# Mutating a minibinder against a polyhydroxyalkanoic acid system protein

The target is a polyhydroxyalkanoic acid system protein from Cellvibrionaceae.

Target sequence: MKEVRVRRQHQLGQQACLEIADKITDGLINRIGGSKSVDGNTIHYKHISGSKGELVATDSALEINVKLGLLVRSLGKTIEQEINEACDKHLG

Starting binder: EEEEEEREKARRFLSFLIRLANSDPSEYKSKIRSYINEVAEEEEEEIDEEDEEELEEYVKMLTNEGKGPLLIFISSLLSLLFSFLFSFLLFSQ

Predicted structure:
């Protein structure tokens, strides 16, 4: 699995979604490290494993795309599960 | 079944990290290549030119300035592994 794509619908609006995405990313950084940068309604995440994430906040959805680093591709389903659990926790 | 398959992938990844941590820098490229070939065969995936470039970047990063980069790399990947697999560890007990 080279890529993980998760889209979760909401009715919270773009700004609230962006705050949630930022909180999810901060939580991830606290757990496994990495860095983020915010570009408008998109949060970019980078990890030493070579994995790169993009969280896009829209008025009606949170769109998460992760390109998995070469060494962690075998863990793709586990990573997808963790992303879905984070969405469940913060978006309900 | 699916949880067992993911648990086995996690064990293989952990085993790889341990082998890499015990390796001499001259062995990093061959150890990393062996692991990605094993994973690619299991996933029925091919290693392309972009993947080879990523492999070379790992080797370059890990052989820079002594053992510091290796320890940071291993520590970070272990943190990822344990953070994401705590439920598997609980079920294994």
């Amino acid at each position: 699995m080279k890529e993980v794509r998760v889209r979760r619908q909401h009715q919270l609006g773009q700004q609230a979604c962006l705050e949630i995405a930022d909180k999810i990313t901060d939580g991830l950084i606290n757990r496994i490290g990495g860095s983020k940068s915010v570009d408008g309604n998109t949060i970019h995440y980078k990890h030493i494993s070579g994995s790169k994430g993009e969280l896009v906040a829209t008025d009606s959805a949170l769109e998460i795309n992760v390109k998995l680093g070469l060494l962690v591709r075998s863990l793709g389903k586990t990573i997808e599960q963790e992303i879905n659990e984070a969405c469940d926790k913060h978006l309900g | 079944e699916e949880e067992e398959e993911e648990r086995e992938k996690a064990r293989r990844f952990l085993s790889f990290l341990i082998r890499l941590a015990n390796s001499d820098p001259s062995e990093y490229k061959s150890k990393i290549r062996s692991y990605i070939n094993e994973v690619a065969e299991e996933e029925e995936e091919e290693i392309d030119e972009e993947d080879e470039e990523e492999l070379e970047e790992y080797v370059k990063m890990l052989t820079n300035e002594g053992k510091g980069p290796l320890l940071i790399f291993i520590s970070s990947l272990l943190s990822l592994l344990f953070s994401f697999l705590f439920s598997f560890l609980l079920f294994s007990q």

All structures and effects on binding are computed predictions, with no experimental test behind them.

1. Y58I+F84L+S87G scores above the starting binder and becomes the parent sequence, the base for further mutations. In binder helix 4, Leu84 trades target Leu28, Arg31 and Ile32 for Leu75 and Thr78, keeping Ile79 and Glu82; leucine may fit this helical face better. In helix 3, Ile58 keeps target Leu71 but loses the tyrosine's hydrogen bonds. Binder Gly87 makes little contact, and no single mutation can take the credit.

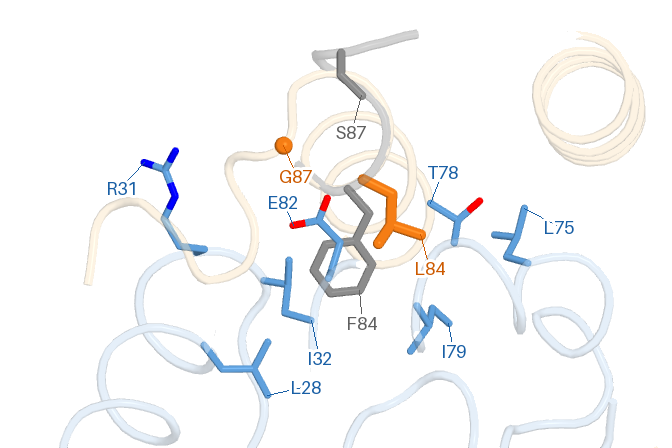
F84L and S87G, with old side chains gray and new ones orange, near target Arg31, Leu75, Ile79 and Glu82 in blue. Here and below, any dashes link polar atoms that lie close in one sampled model; the discussion ignores those that don't recur across predictions.

2. F73Y+L84R+F88L scores below the parent sequence, which is retained. Binder Tyr73 adds contacts with target Ser49 and Val72, but binder Arg84 leaves target Leu75 and Ile79 and hydrogen-bonds to Gln81. The lost hydrophobic packing probably outweighs the gains. Binder position 88 stays off the interface.

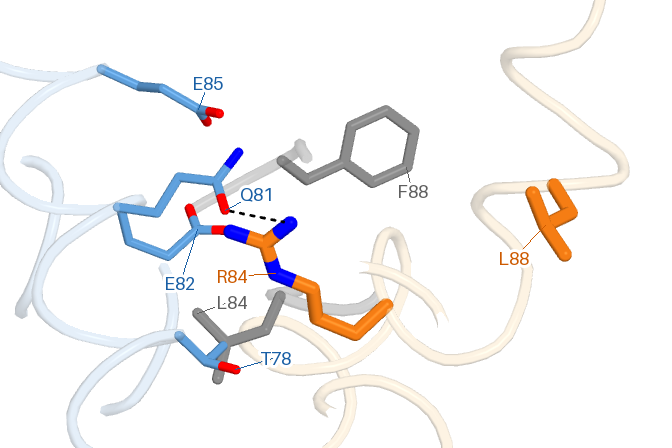
L84R and F88L near target Thr78, Gln81 and Glu85, with the old binder laid onto the new pose.

3. With F13H+E45L+F73N, the mutant scores far below the parent sequence. No reliable complex emerges. Binder Phe13 in helix 1 and Phe73 in helix 4 normally both cover target Leu71, so polar replacements plausibly undermine a hydrophobic pocket.

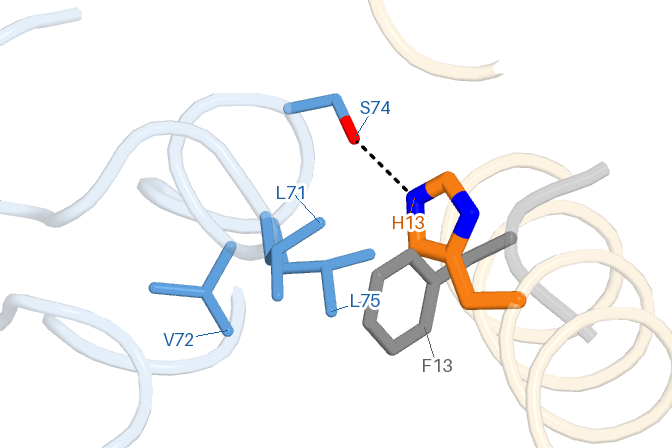
F13H beside target Leu71, Val72 and Leu75.

4. E50W+E54Q+Q93H scores below the parent sequence. In binder helix 3, Trp50 replaces a salt bridge to target Lys67 with packing, and Gln54 loses the hydrogen bond to target Leu70's backbone. Acidic side chains seem better suited to this edge. Binder residue 93 remains out of contact.

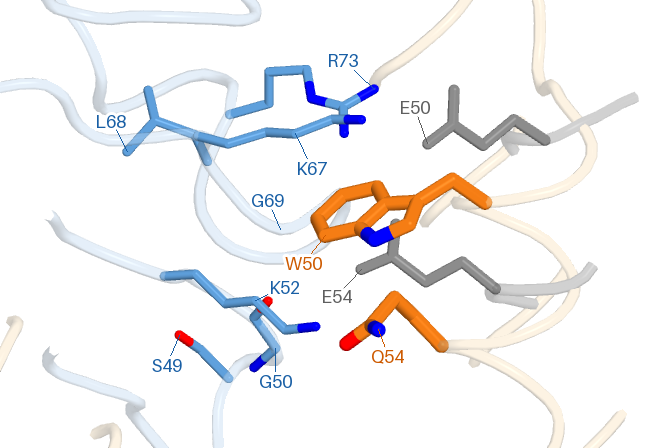
E54Q and E50W near target Gly50, Lys67 and Gly69.

5. The mutant E2Q+F13M+M61V+S83Y scores below the parent sequence. Binder Gln2 cannot keep the salt bridge to target Lys77, and binder Met13 holds target Val72 but releases Leu71 and Leu75. New packing by binder Tyr83 against target Arg31 and Ile32 apparently does not compensate.

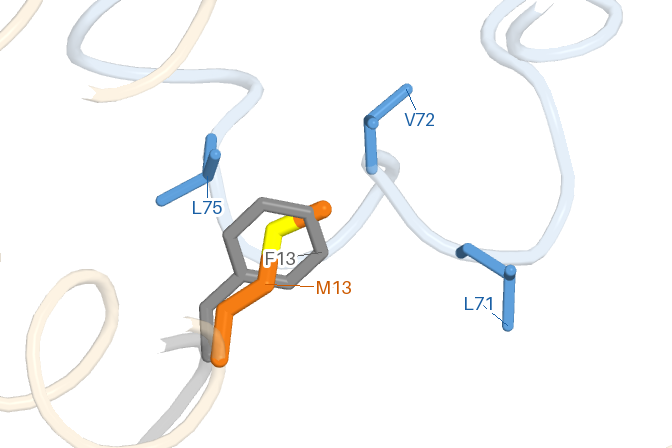
F13M with target Leu71, Val72 and Leu75.

6. Y35D+E54Q+M61I scores far below the parent sequence. In binder helix 2, Asp35 loses the tyrosine's hydrogen bond to target Ser74 and most of its contact with Leu71. A short, charged side chain beside that leucine is a likely cause, since binder Gln54 keeps its hydrogen bond here and Ile61 makes no lasting contact.

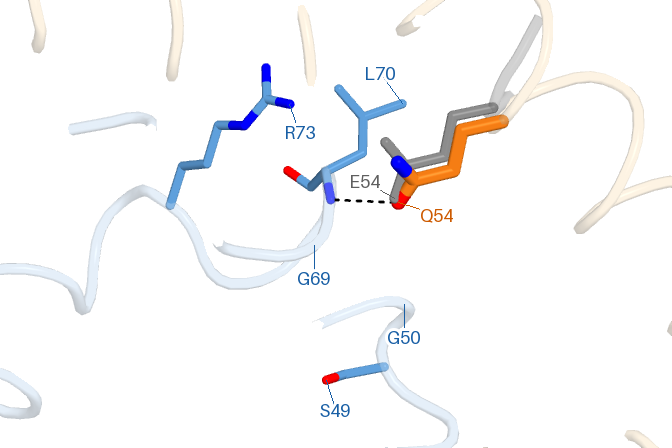
E54Q near target Gly69, Leu70 and Arg73.

7. Carrying V39A+D51A+E56D+L81D, the binder scores far below the parent sequence. Its placement is uncertain, so only the old contacts offer clues. D51A, in helix 3, removes the charge that pairs with target Lys2 and Arg73, while L81D may put a charge near hydrophobic target Leu75.

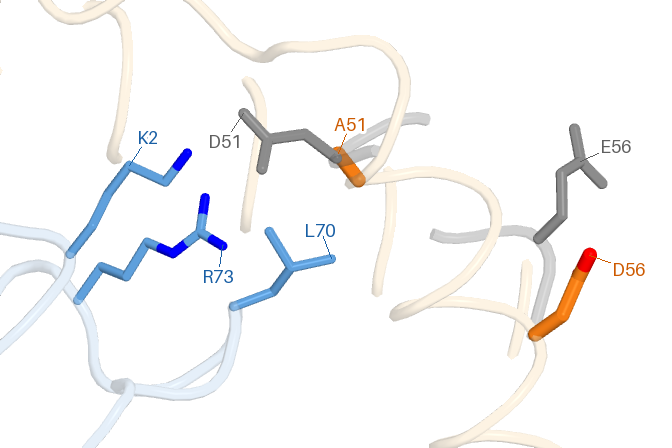
D51A and E56D with target Lys2, Leu70 and Arg73.

8. Y35H+L84K+L90V scores far below the parent sequence. Binder Lys84 gains a salt bridge to target Glu82 but gives up the leucine's packing. Binder His35 only grazes target Leu71 and has no hydrogen bond to Ser74. A surface ion pair seems poor compensation for these losses.

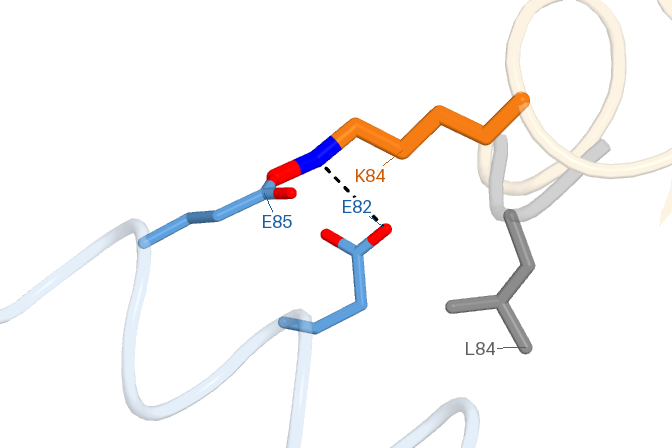
L84K near target Glu82 and Glu85, with the old binder superposed on the new pose.

9. The combination Y35I+D48E+L84D scores far below the parent sequence. The binder cannot be placed with confidence. Its Asp84 would face hydrophobic target Leu75 and Ile79 and like-charged Glu82, a probable mismatch, while its Ile35 has no hydroxyl to offer target Ser74.

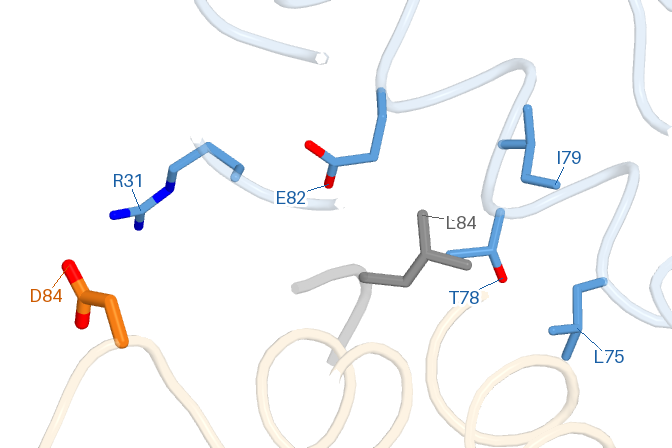
L84D laid onto the earlier design's pose, among target Leu75, Ile79 and Glu82.

10. E6D+E54Q+L80P+F91L scores far below the parent sequence. Binder Pro80 loses target His47 and Val72, binder Leu91 loses target Glu85, and binder Asp6 drops the hydrogen bond to target Thr78. Proline may distort helix 4, where the unchanged Leu84 also sheds most of its packing.

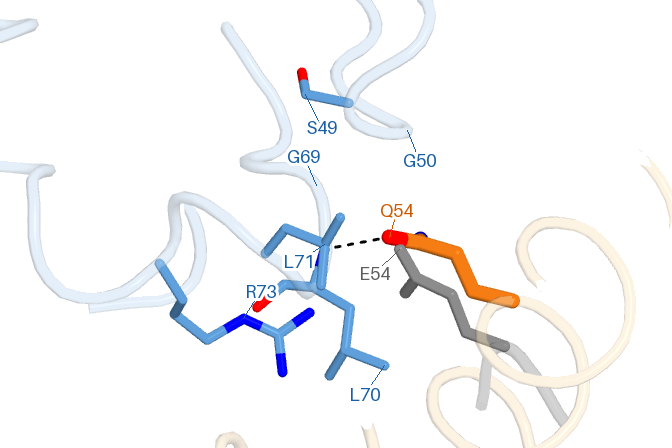
E54Q beside target Gly69, Leu70 and Leu71.

11. With E43D+L80A+F91S, the mutant scores below the parent sequence. In helix 4, Ala80 reaches target Ile32 but no longer His47 or Val72, and binder Ser91 loses target Glu85. Binder Leu84 again loosens. Since alanine favors helices, side-chain bulk along this face probably matters as well as backbone shape.

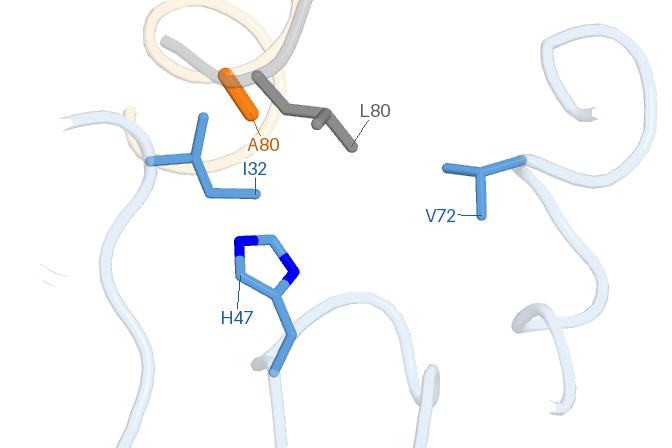
L80A with target Ile32, His47 and Val72.

12. A10L+S83V+F91R scores above the parent sequence and replaces it. Late in helix 4, Arg91 keeps the contact with target Glu85 and adds a salt bridge to Glu82 and a hydrogen bond to Gln81, a plausible match for this acidic patch. Binder Val83 settles against target Arg31 and Ile32 and may share the credit. Binder Leu10, like the alanine before it, only brushes target Leu75.

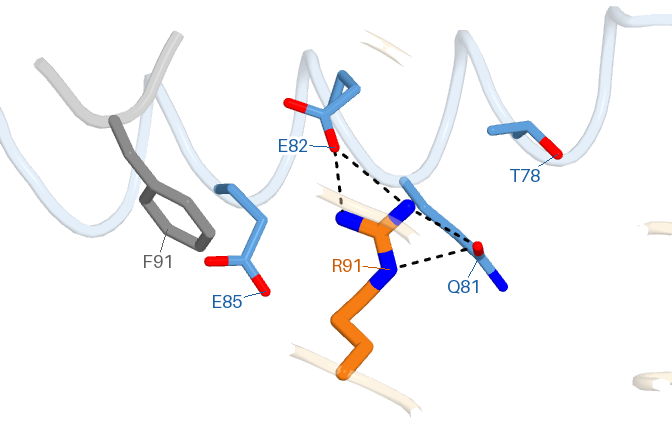
F91R near target Gln81, Glu82 and Glu85, with the old binder overlaid on the new pose.

13. F13Y+M61L+V83A scores far below the new parent sequence. Binder Tyr13 loses target Leu71, perhaps because its hydroxyl fits poorly in nonpolar surroundings. Binder Leu61 also loses the methionine's contact with target Ile48, and the smaller binder Ala83 scarcely reaches target Arg31 and Ile32.

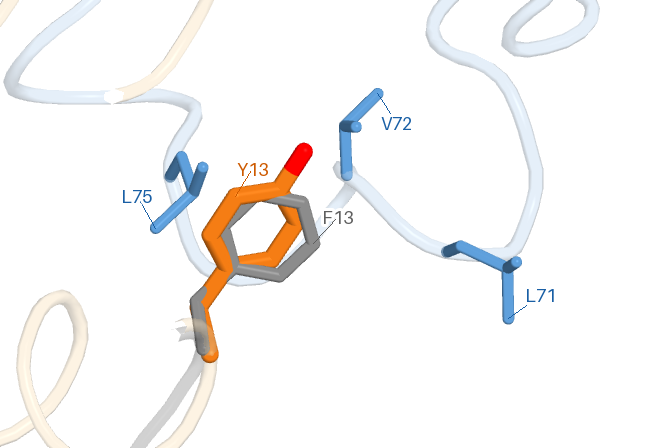
F13Y next to target Leu71, Val72 and Leu75.

14. The mutant E6D+V39A+E45V+E54V scores far below the parent sequence. Binder Val54 still touches target Leu70 but can neither hydrogen-bond to its backbone nor pair with target Arg73. Binder Asp6 and loop residue Val45 lose hydrogen bonds to target Thr78 and Met1, respectively. These polar losses probably add up.

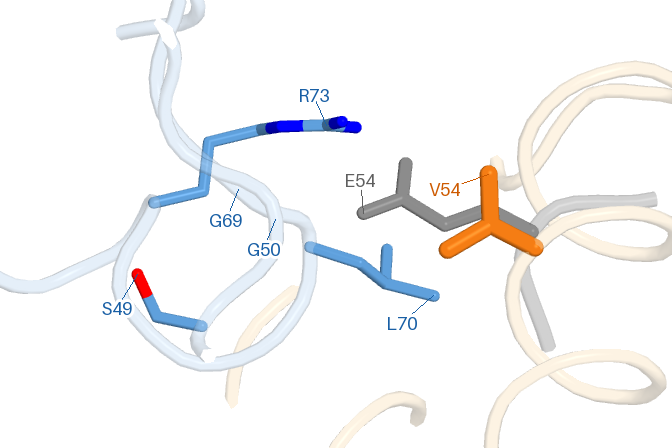
E54V near target Gly69, Leu70 and Arg73.

15. E45R+E50L+E54S+F73P scores far below the parent sequence. No dependable bound arrangement is found. The mutations remove the acidic partners of target Lys67 and Arg73 and swap a helix 4 aromatic ring for proline, any of which could be costly.

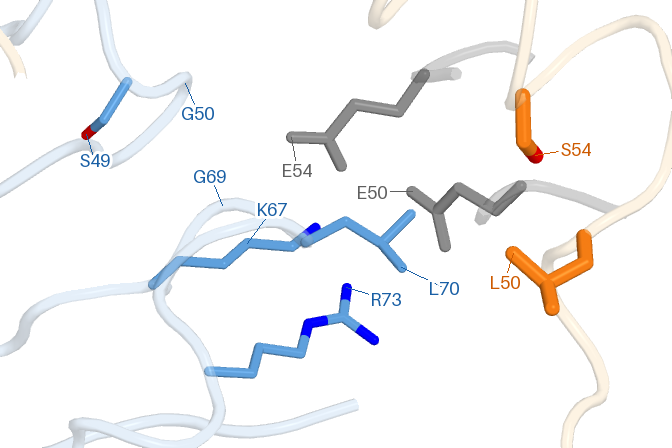
E54S and E50L with target Lys67, Leu70 and Arg73.

16. With E6Q+V39A+M61F+S76G, the mutant scores above the parent sequence, and all four mutations carry forward. The contacts do not explain the gain. In helix 1, Gln6 keeps the hydrogen bond to target Thr78 but leaves Lys77. Binder Ala39 and Phe61 make lighter contact with target Ser74 and Ile48, respectively, and binder position 76 stays marginal. V39A, also present in mutants 7 and 14, is evidently tolerable in this combination.

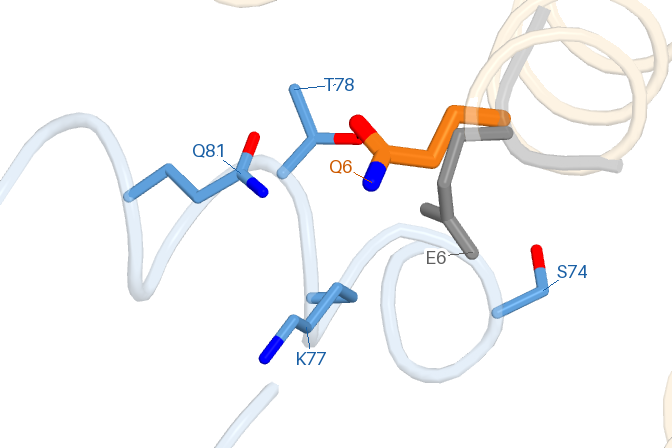
E6Q beside target Lys77 and Thr78.

17. K9R+F61L+L84I scores far below the updated parent sequence. Binder Ile84 keeps target Thr78 and Ile79 but loses Leu75 and Glu82, suggesting that branching matters even between isomers. Binder Leu61 loses a faint contact with target Ile48, while binder position 9 remains peripheral.

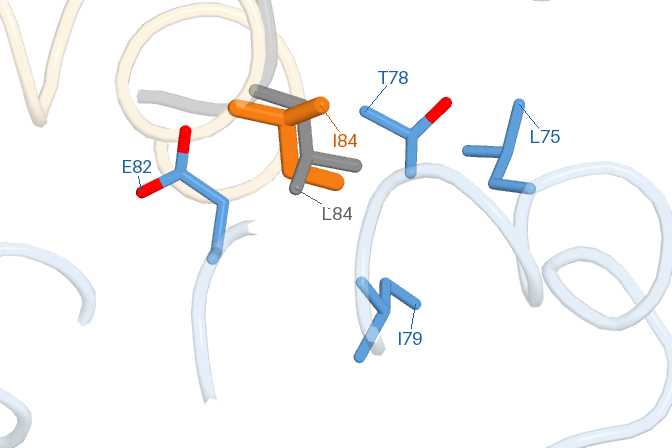
L84I among target Leu75, Thr78, Ile79 and Glu82.

18. The combination Q6R+E46Q+I58V+I72L scores far below the parent sequence. Binder Arg6 hydrogen-bonds to target Gln81 instead of Thr78. The shorter binder Val58 misses target Leu71, and binder Leu72 and Phe73 draw back from target Ile48, so thinner hydrophobic packing probably contributes.

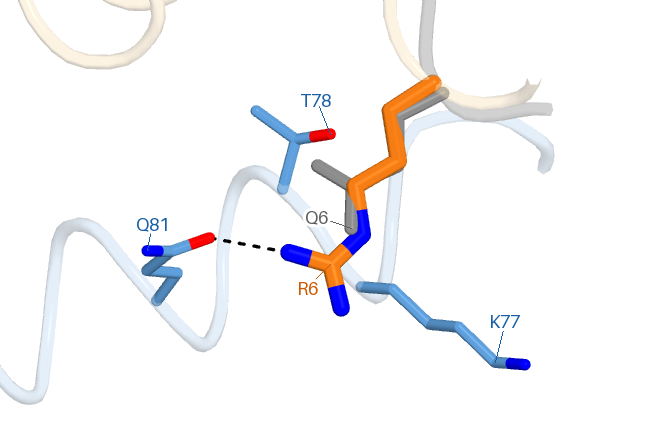
Q6R near target Lys77, Thr78 and Gln81.

The best design is mutant 16, which carries E6Q+A10L+V39A+Y58I+M61F+S76G+S83V+F84L+S87G+F91R. It scores far above the starting binder, and its interface is predicted with confidence.

Final sequence: EEEEEQREKLRRFLSFLIRLANSDPSEYKSKIRSYINEAAEEEEEEIDEEDEEELEEIVKFLTNEGKGPLLIFISGLLSLLFVLLFGFLLRSQ

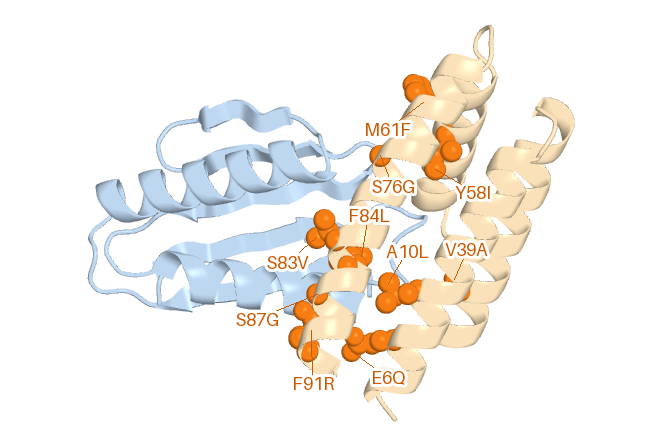
The final complex, with the target pale blue, the binder pale orange and side chains that differ from the start as orange spheres.

The predictions favor a hydrophobic cradle around target Leu70, Leu71, Val72 and Leu75, built from binder Phe13, Phe16, Tyr35, Ile36, Ile58 and Phe73, with Tyr35 also hydrogen-bonding to target Ser74. Along helix 4, they favor well-fitted aliphatic side chains: Ile72 against target Ile48, Leu80 against target His47 and Val72, Val83 against target Ile32, and Leu84 against target Leu75 and Ile79.

Around that core, the favored binder presents acidic Asp48, Glu50 and Asp51 to target Lys2, Lys67 and Arg73, and basic Arg91 to target Glu82. Its Glu54 and Gln6 supply hydrogen bonds to the target's Leu70 backbone and Thr78.

Because every mutant combines several changes, these preferences are inferences. For predicted binding, the changes to avoid are charge or altered branching at binder position 84, replacement of the aromatics at 13, 35 and 73, shorter side chains at 58, 80 and 83, loss of the target-facing acids in helix 3, and proline in helix 4.